# Side chains at a nanobody interface with an acylphosphatase-like protein

The target is an archaeal acylphosphatase-like domain-containing protein, and the sequence used may be just one domain of it.

Target sequence: MRKAVKIQITGPIQPLFFKRFIKDKADKLNIRGFIREIPTATTDKKIEIFIEGDEPDVNAMAEICKIGPSQSNMRKIEEKTETFQNFRDFKILNN

The site is a helical face with a neighbouring loop and strand, where hydrophobic side chains lie among charged ones. The binder is a nanobody of 123 residues.

Starting binder: DVQLVESGGGLVQPGGSLRLSCAASGFTSSIFAEGWFRQAPGKEREFIGAIFPSKGFAFYAVSVKGRFTISRDNSKNTLYLQMNSLRPEDTAVYYCAALLRPFRGGINKWDYWGQGTLVTVSS

In silico complex, binder last:
């Protein structure tokens, strides 16, 4: 069964390191989508992650995103089901 | 009663190896994720790594990359941490934790924690 999920994480995140960590894990799980930093007016960083693929792999990937590379104290985590977009790979976006 | 019980801690020389166990009991549903953490005196608790029991997929914090391995024996409901090439800075109380459901929005907390097992790496 296929699944698509968007996750938004806000907190004291190191964006470059976090994005590289997520990209590496998405590739290992054959997850498609993207990760990008969303501009904020505060010192907290906001990261948007879109993941799609087979449901069990997407479920595991979503938890990896929420745990992070060090179990950071994230201030806010939002997650919702999305429409499948048919991405061909997983990309770090700079916008 | 839901319990996670760590065992296998002790004194080991630098460069040595140690395997920790975390026996899970009293769970009425399957465990979604299990993790290892450690806390050295005077420091914040540090994430080591986690595994998804149904997939057998594990991932690790950078601090232990290449030296520690997480595995699970699903038939015994037991999580393992194999620690190799131990260093004095690995001295800490080691904890296992379990997550029964995916994290819910706004909250990133593990559901259950063990009591910890002490690992001392010293000459």
């Amino acid at each position: 069964m296929r699944k698509a999920v968007k996750i938004q994480i806000t907190g004291p995140i190191q964006p470059l390191f976090f994005k590289r960590f997520i990209k590496d894990k998405a590739d290992k799980l054959n997850i498609r989508g993207f990760i990008r930093e969303i501009p904020t007016a505060t010192t907290d960083k906001k990261i948007e992650i879109f993941i799609e693929g087979d449901e069990p792999d997407v479920n595991a990937m979503a938890e990896i995103c929420k745990i992070g590379p060090s179990q950071s104290n994230m201030r806010k985590i939002e997650e919702k089901t999305e429409t499948f977009q048919n991405f061909r790979d997983f990309k770090i976006l700079n916008n | 009663d839901v319990q996670l019980v760590e065992s296998g801690g002790g004194l080991v020389q630098p460069g040595g190896s140690l395997r920790l166990s975390c026996a899970a009991s009293g769970f009425t549903s399957s465990i979604f994720a299990e993790g290892w953490f450690r806390q050295a005196p005077g420091k914040e608790r540090e994430f080591i790594g986690a595994i998804f029991p149904s997939k057998g997929f594990a991932f690790y914090a950078v601090s232990v990359k290449g030296r520690f391995t997480i595995s699970r024996d699903n038939s015994k409901n037991t999580l393992y941490l194999q620690m190799n090439s131990l260093r004095p800075e690995d001295t800490a109380v080691y904890y296992c934790a379990a997550l029964l459901r995916p994290f819910r929005g706004g909250i990133n907390k593990w559901d259950y924690w063990g009591q910890g097992t002490l690992v001392t790496v010293s000459s």

Numbering runs sequentially along each chain and follows no antibody scheme. Initially, the binder's CDR2 loop covers target Leu29, Ile64 and Ile67, CDR1 touches target Glu63, and CDR3 reaches from there to target Ile77. All structures and outcomes here are computed predictions, untested by experiment. Each mutant is built on and compared with the running best, which begins as the starting binder.

## 1. Proline 102 to histidine

Proline 102 to histidine in the binder weakens predicted binding to the target. Pro102, in CDR3, rests against target Glu63, whereas the mutant cannot be placed reliably. Proline restricts the backbone, so its loss may loosen the loop.

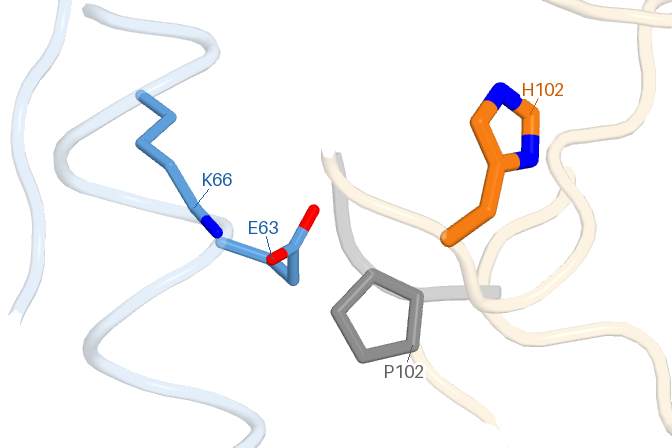
Proline 102 (gray) to histidine (orange), overlaid on the earlier pose beside target Glu63 and Lys66 (blue). Here and below, any dashes link polar atoms that lie close in one sampled model; the text goes by what most predictions agree on, which may be fewer bonds.

## 2. Proline 102 to arginine

The modelled interaction between the target and the proline 102 to arginine mutant suffers. Arginine could in principle pair with target Glu63, which the proline touches, but no dependable arrangement emerges. Proline's compact ring may matter more here than a complementary charge.

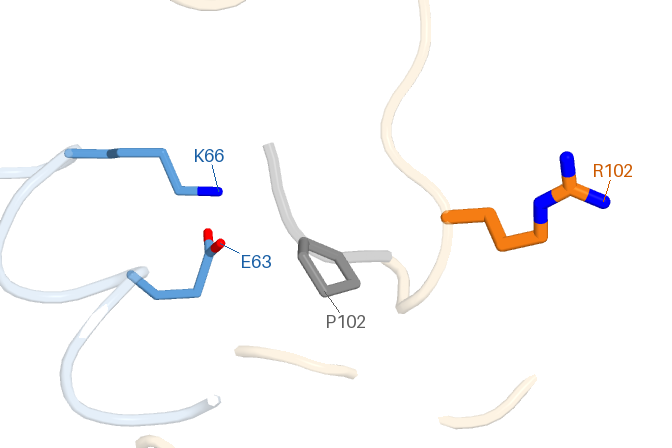
Proline 102 to arginine, overlaid on the earlier pose near target Glu63 and Lys66.

## 3. Phenylalanine 57 to aspartate, phenylalanine 59 to glutamate

With phenylalanine 57 to aspartate and phenylalanine 59 to glutamate, the binder is predicted to hold the target more loosely. In CDR2, Phe57 covers target Leu29 and Ile64, while Phe59 meets target Phe21, Lys25, Ile64 and Ile67. The mutant's placement is uncertain, but burying carboxylates on this mostly hydrophobic patch is probably costly.

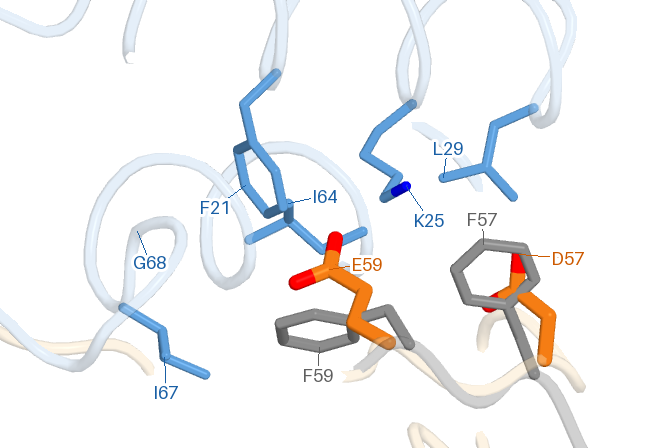
Aspartate 57 and glutamate 59 replacing phenylalanines, overlaid on the earlier pose near target Phe21, Leu29, Ile64 and Ile67.

## 4. Phenylalanine 52 to methionine, glycine 105 to alanine

The computed consequence of phenylalanine 52 to methionine with glycine 105 to alanine is weakened binding. Phe52 in CDR2 lies against target Ala60, Glu63 and Ile64, and Gly105 in CDR3 only grazes target Ile77. The new contacts are unresolved, so either the lost ring or a less pliable loop could be responsible.

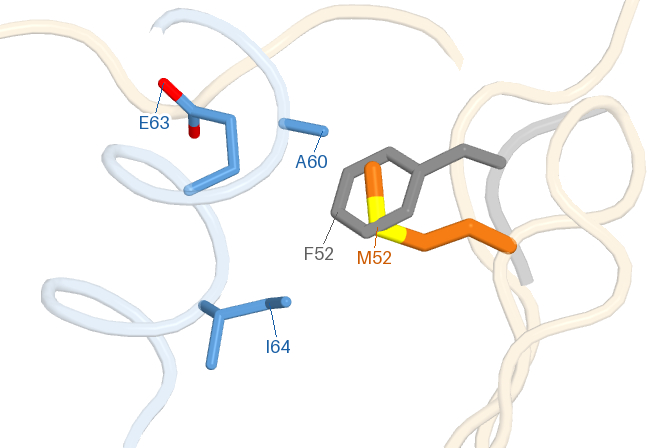
Phenylalanine 52 to methionine, with target Ala60, Glu63 and Ile64.

## 5. Glycine 106 to tyrosine, asparagine 108 to tryptophan

Calculations indicate that glycine 106 to tyrosine with asparagine 108 to tryptophan disfavors complex formation. In CDR3, Gly106 forms a backbone-to-backbone hydrogen bond with target Ile77, and Asn108 hydrogen-bonds with target Lys66 and Gln71. The mutant has no clear docking position, perhaps because large rings crowd this close approach.

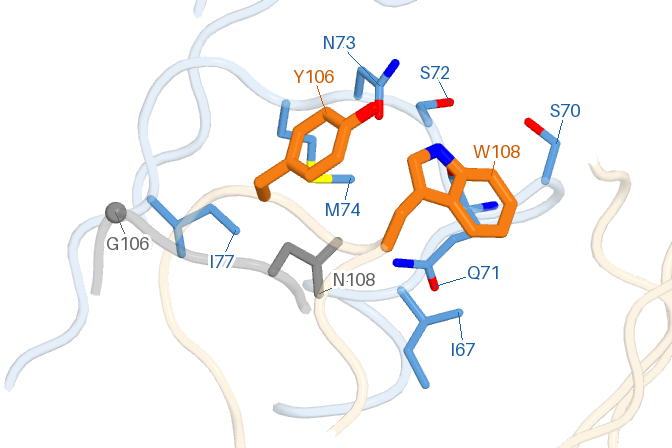
Glycine 106 to tyrosine and asparagine 108 to tryptophan, overlaid on the earlier pose near target Ile67, Gln71, Met74 and Ile77.

## 6. Phenylalanine 52 to methionine, phenylalanine 57 to tyrosine

Two substitutions are made: phenylalanine 52 to methionine and phenylalanine 57 to tyrosine. The predicted outcome for binding is a decline. Both original CDR2 rings touch target Ile64, and their replacements cannot be located with confidence. Even conservative substitutions may disturb this shared packing, though their separate effects are unknown.

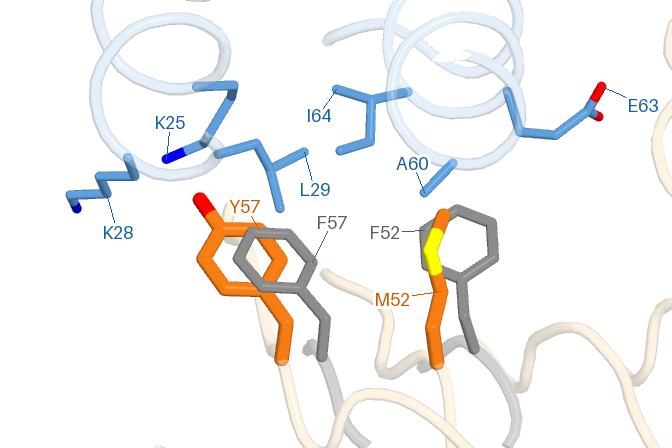
Methionine 52 and tyrosine 57 replacing phenylalanines, with target Lys28, Leu29, Ala60 and Ile64.

## 7. Proline 102 to asparagine, glycine 106 to leucine

Proline 102 to asparagine with glycine 106 to leucine weakens modelled binding. The original residues contact target Glu63 and Ile77 respectively, while the mutant yields no trustworthy geometry. Proline and glycine both have unusual backbone preferences, so replacing them may reshape CDR3.

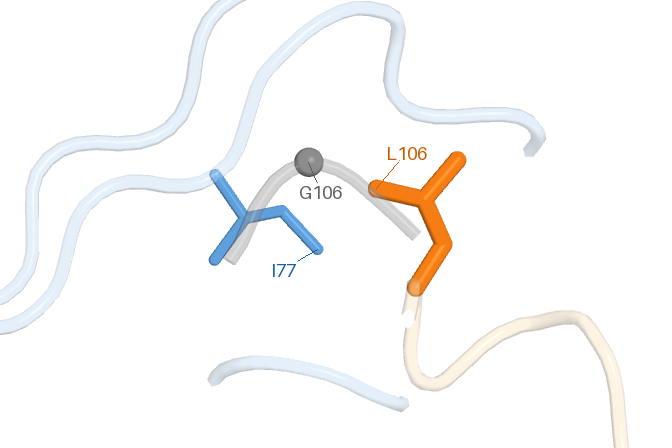
Glycine 106 to leucine, overlaid on the earlier pose beside target Ile77.

## 8. Phenylalanine 52 to leucine, proline 102 to leucine

For the mutant carrying phenylalanine 52 to leucine and proline 102 to leucine, the predicted interaction suffers. Both original residues lean on target Glu63, and where the leucines would settle is unclear. Hydrophobic character alone seems insufficient at one or both positions.

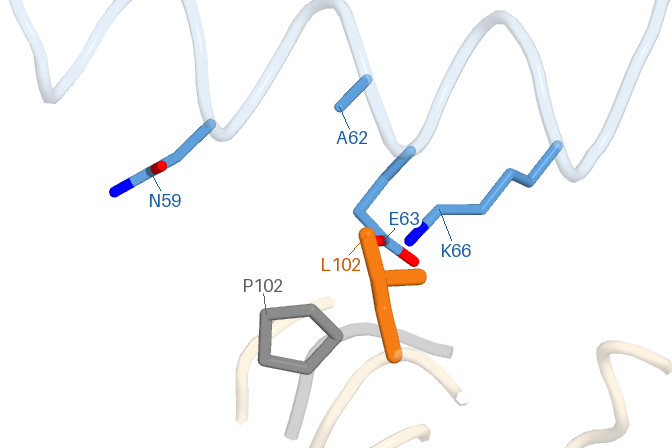
Proline 102 to leucine, overlaid on the earlier pose near target Asn59, Ala62, Glu63 and Lys66.

## 9. Phenylalanine 32 to serine, phenylalanine 57 to isoleucine

With phenylalanine 32 to serine and phenylalanine 57 to isoleucine, the nanobody is expected to bind more loosely. Phe32 in CDR1 touches target Glu63, and Phe57 in CDR2 covers target Leu29 and Ile64. Smaller side chains plausibly give up packing surface, although the modelled complex is too uncertain to show it. The starting binder remains the running best.

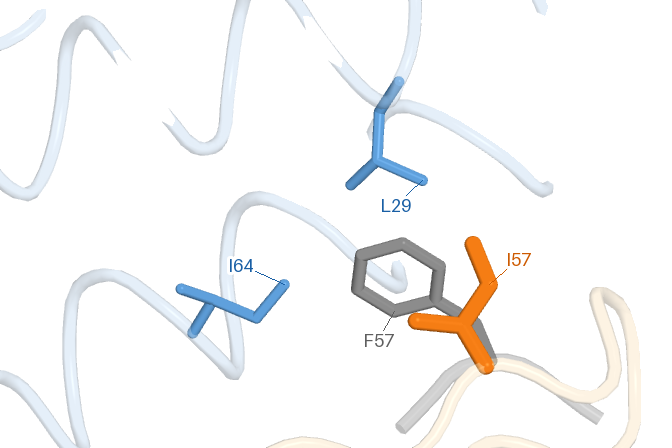
Phenylalanine 57 to isoleucine, with target Leu29 and Ile64.

## 10. Phenylalanine 103 to serine

The predicted consequence of phenylalanine 103 to serine is greatly strengthened binding. Phe103 in CDR3 presses on target Glu63, Lys66 and Ile67, and its backbone hydrogen-bonds to the first two. Serine keeps those backbone bonds and adds a side-chain hydrogen bond to target Glu63. A small hydroxyl group probably suits these charged neighbours better than a bulky ring.

The binder also shifts. Its Phe32 gains target Asn59 and Ala60, and its Phe57 gains target Lys28, while its Phe37, Phe47 and Phe59 lose target Gln71, Ser70 and Phe21 respectively. This reseating may contribute too. Ser103 is carried forward.

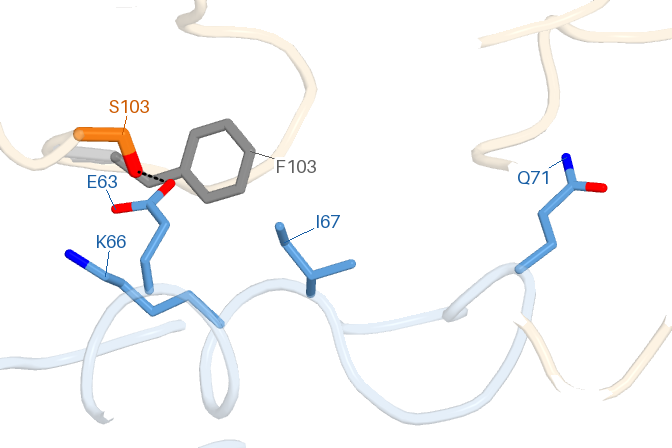
Phenylalanine 103 to serine, with target Glu63, Lys66, Ile67 and Gln71.

## 11. Phenylalanine 52 to tyrosine, serine 103 to aspartate

Calculations indicate that phenylalanine 52 to tyrosine with serine 103 to aspartate strongly disfavors complex formation. Both original residues contact target Glu63, and the mutant finds no convincing fit. Aspartate would replace a hydrogen-bond donor with a charge that repels this glutamate, but the tyrosine could also account for the loss.

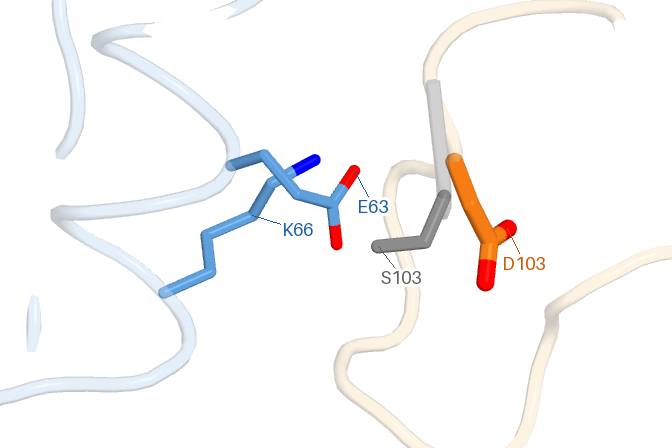
Serine 103 to aspartate, with target Glu63 and Lys66.

## 12. Proline 102 to leucine, serine 103 to glutamine

The binder receives proline 102 to leucine and serine 103 to glutamine. The computed outcome for binding is a steep decline. In the running best, Pro102 now touches target Asn59 and Ser103 bonds to target Glu63 and Lys66. The mutant's contacts cannot be read reliably, but this stretch may need proline's rigidity, compact side chains, or both.

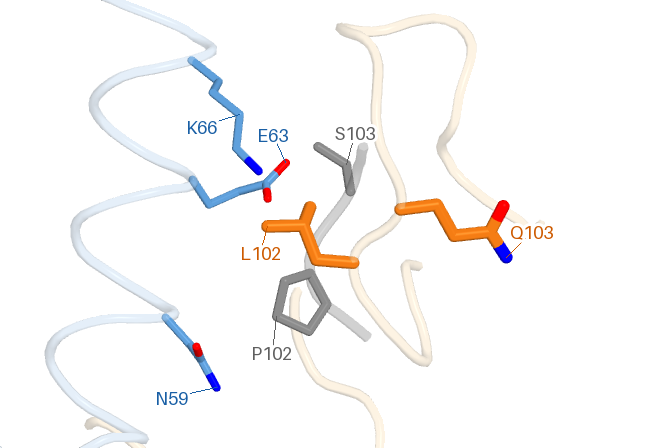
Proline 102 to leucine and serine 103 to glutamine, overlaid on the earlier pose near target Asn59, Glu63 and Lys66.

## 13. Isoleucine 107 to glutamine

Isoleucine 107 to glutamine in the binder strengthens predicted binding. Ile107 in CDR3 touches target Ile67, whereas glutamine has no persistent partner, so local contacts do not explain the result. The benefit may be indirect: binder Lys55 reaches target Leu29, binder Phe59 regains target Phe21, and binder Asn108 hydrogen-bonds to target Glu63. Gln107 joins Ser103 in the running best.

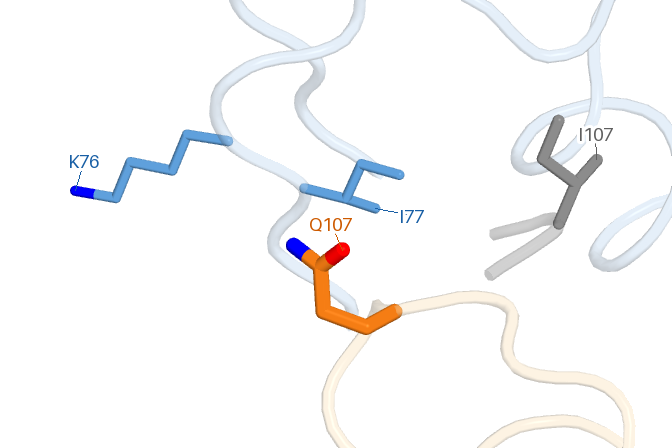
Isoleucine 107 to glutamine near target Lys76 and Ile77, with the old binder overlaid on the new pose.

## 14. Phenylalanine 52 to tyrosine

The modelled interaction between the target and the phenylalanine 52 to tyrosine mutant suffers badly. Binder Phe52 fits against target Ala60, Glu63 and Ile64, and one added hydroxyl leaves the complex poorly defined. There may be no room for that group, or no partner to repay its removal from water. This substitution alone could therefore explain mutant 11.

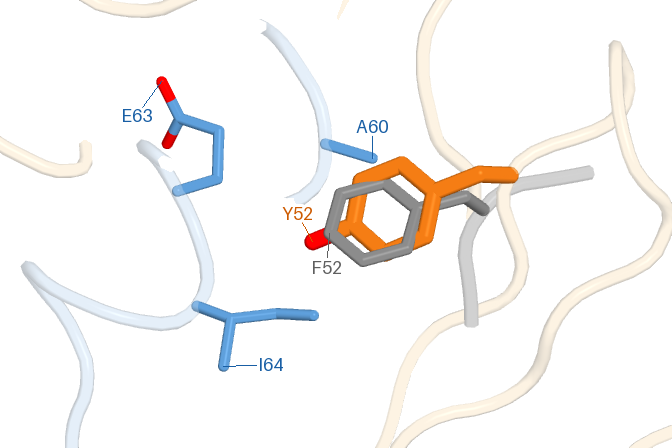
Phenylalanine 52 to tyrosine, with target Ala60, Glu63 and Ile64.

## 15. Phenylalanine 57 to leucine, glutamine 107 to phenylalanine

With phenylalanine 57 to leucine and glutamine 107 to phenylalanine, the nanobody is predicted to bind far more loosely. Its Phe57 spans target Lys28, Leu29 and Ile64, but leucine reaches only Leu29. Its new Phe107 merely brushes target Ile67.

Elsewhere, binder Lys55 loses target Leu29, binder Asn108 loses target Glu63 and Ile67, and binder Lys65 approaches the like-charged target Lys28. Thinner packing and repulsion may both contribute, and neither substitution can be singled out.

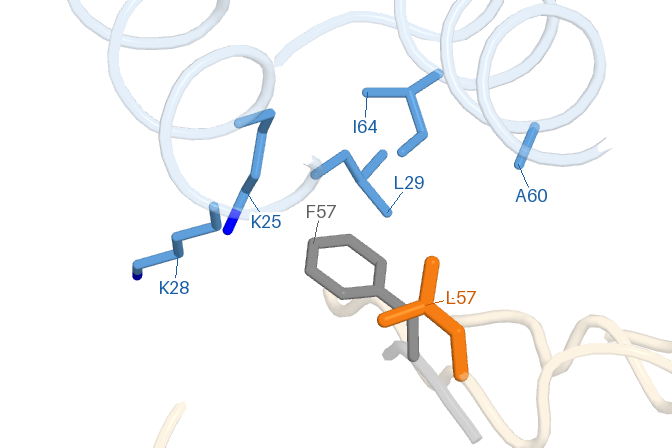
Phenylalanine 57 to leucine, with target Lys28, Leu29 and Ile64.

## 16. Phenylalanine 32 to leucine, phenylalanine 52 to tyrosine

The expected consequence of phenylalanine 32 to leucine with phenylalanine 52 to tyrosine is greatly weakened binding. Binder Phe32 lies on target Asn59 and Glu63, beside the patch under binder Phe52, and the mutant has no assured placement. Tyrosine is already unfavorable alone, and leucine evidently does not rescue it.

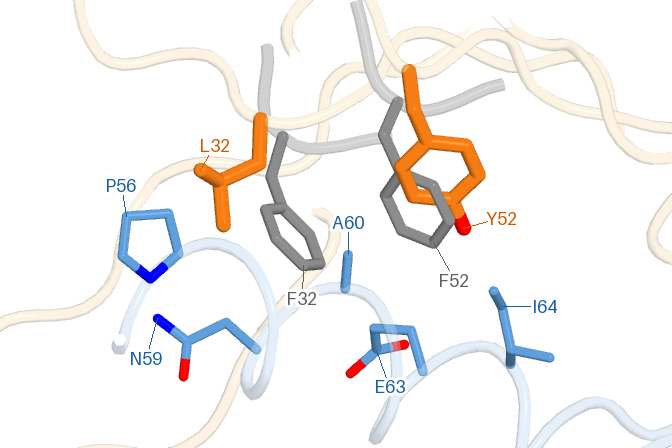
Leucine 32 and tyrosine 52 replacing phenylalanines, with target Asn59, Ala60, Glu63 and Ile64.

## 17. Glutamine 107 to isoleucine, asparagine 108 to valine

Calculations indicate that glutamine 107 to isoleucine with asparagine 108 to valine favors complex formation. Where glutamine lacked a steady partner, the restored Ile107 meets target Met74 and Ile77. Binder Val108 gives up asparagine's hydrogen bond to target Glu63 and nestles against target Lys66 and Ile67. Binder Gly106 recovers its backbone bond with target Ile77 and binder Trp110 returns to target Ile67, although binder Lys55 leaves target Leu29.

Isoleucine has different partners here than it had before mutant 13, suggesting that its value depends on its neighbour. Both substitutions are kept, and the credit belongs to the pair.

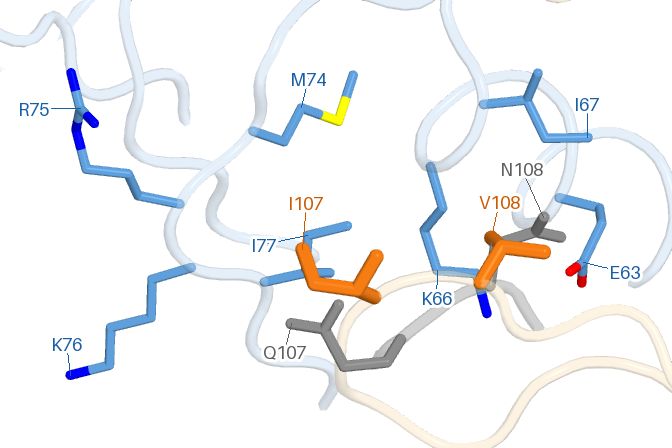
Glutamine 107 to isoleucine and asparagine 108 to valine, with target Lys66, Ile67, Met74 and Ile77.

## What this target wants from a binder

Mutant 17 is the overall best, with a confidently modelled interface and far better predicted binding than the start. Its net substitutions are phenylalanine 103 to serine and asparagine 108 to valine.

Final binder: DVQLVESGGGLVQPGGSLRLSCAASGFTSSIFAEGWFRQAPGKEREFIGAIFPSKGFAFYAVSVKGRFTISRDNSKNTLYLQMNSLRPEDTAVYYCAALLRPSRGGIVKWDYWGQGTLVTVSS

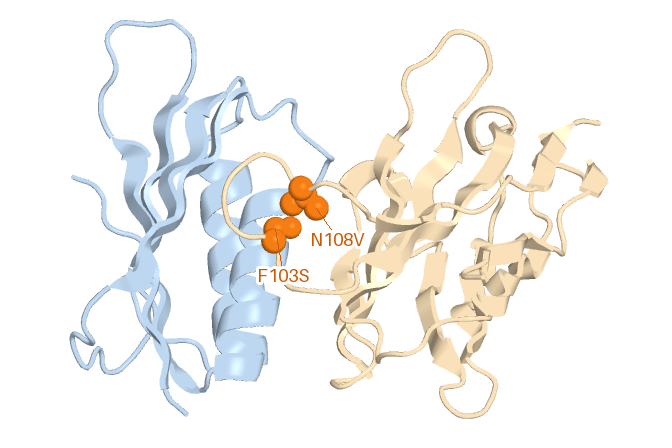
The final complex, with the target pale blue, the binder pale orange and side chains that differ from the start as orange spheres.

The predictions favor phenylalanines at binder positions 52, 57 and 59, covering the helical patch around target Ile64. The evidence is clearest at 52, as the others change only in pairs. Around them, binder Phe32 rests on target Asn59 and Glu63. Binder Lys55 forms a salt bridge with target Asp57, and binder Phe47, Val62, Leu99 and Trp110 add packing, though no mutant tests these five.

In CDR3, the predictions favor proline at 102 and a small hydrogen-bond donor, serine, at 103 facing target Glu63. They also favor glycine at 106 against the target strand, followed by the aliphatic pair Ile107 and Val108 over target Met74, Ile77 and Ile67.

They argue against tyrosine at binder position 52, replacing its Pro102, and a bulky ring at its position 103. On the weaker evidence of paired substitutions, they also discourage acidic residues at binder positions 57 and 59, smaller side chains at 32 and 57, and large ones at 106 and 108.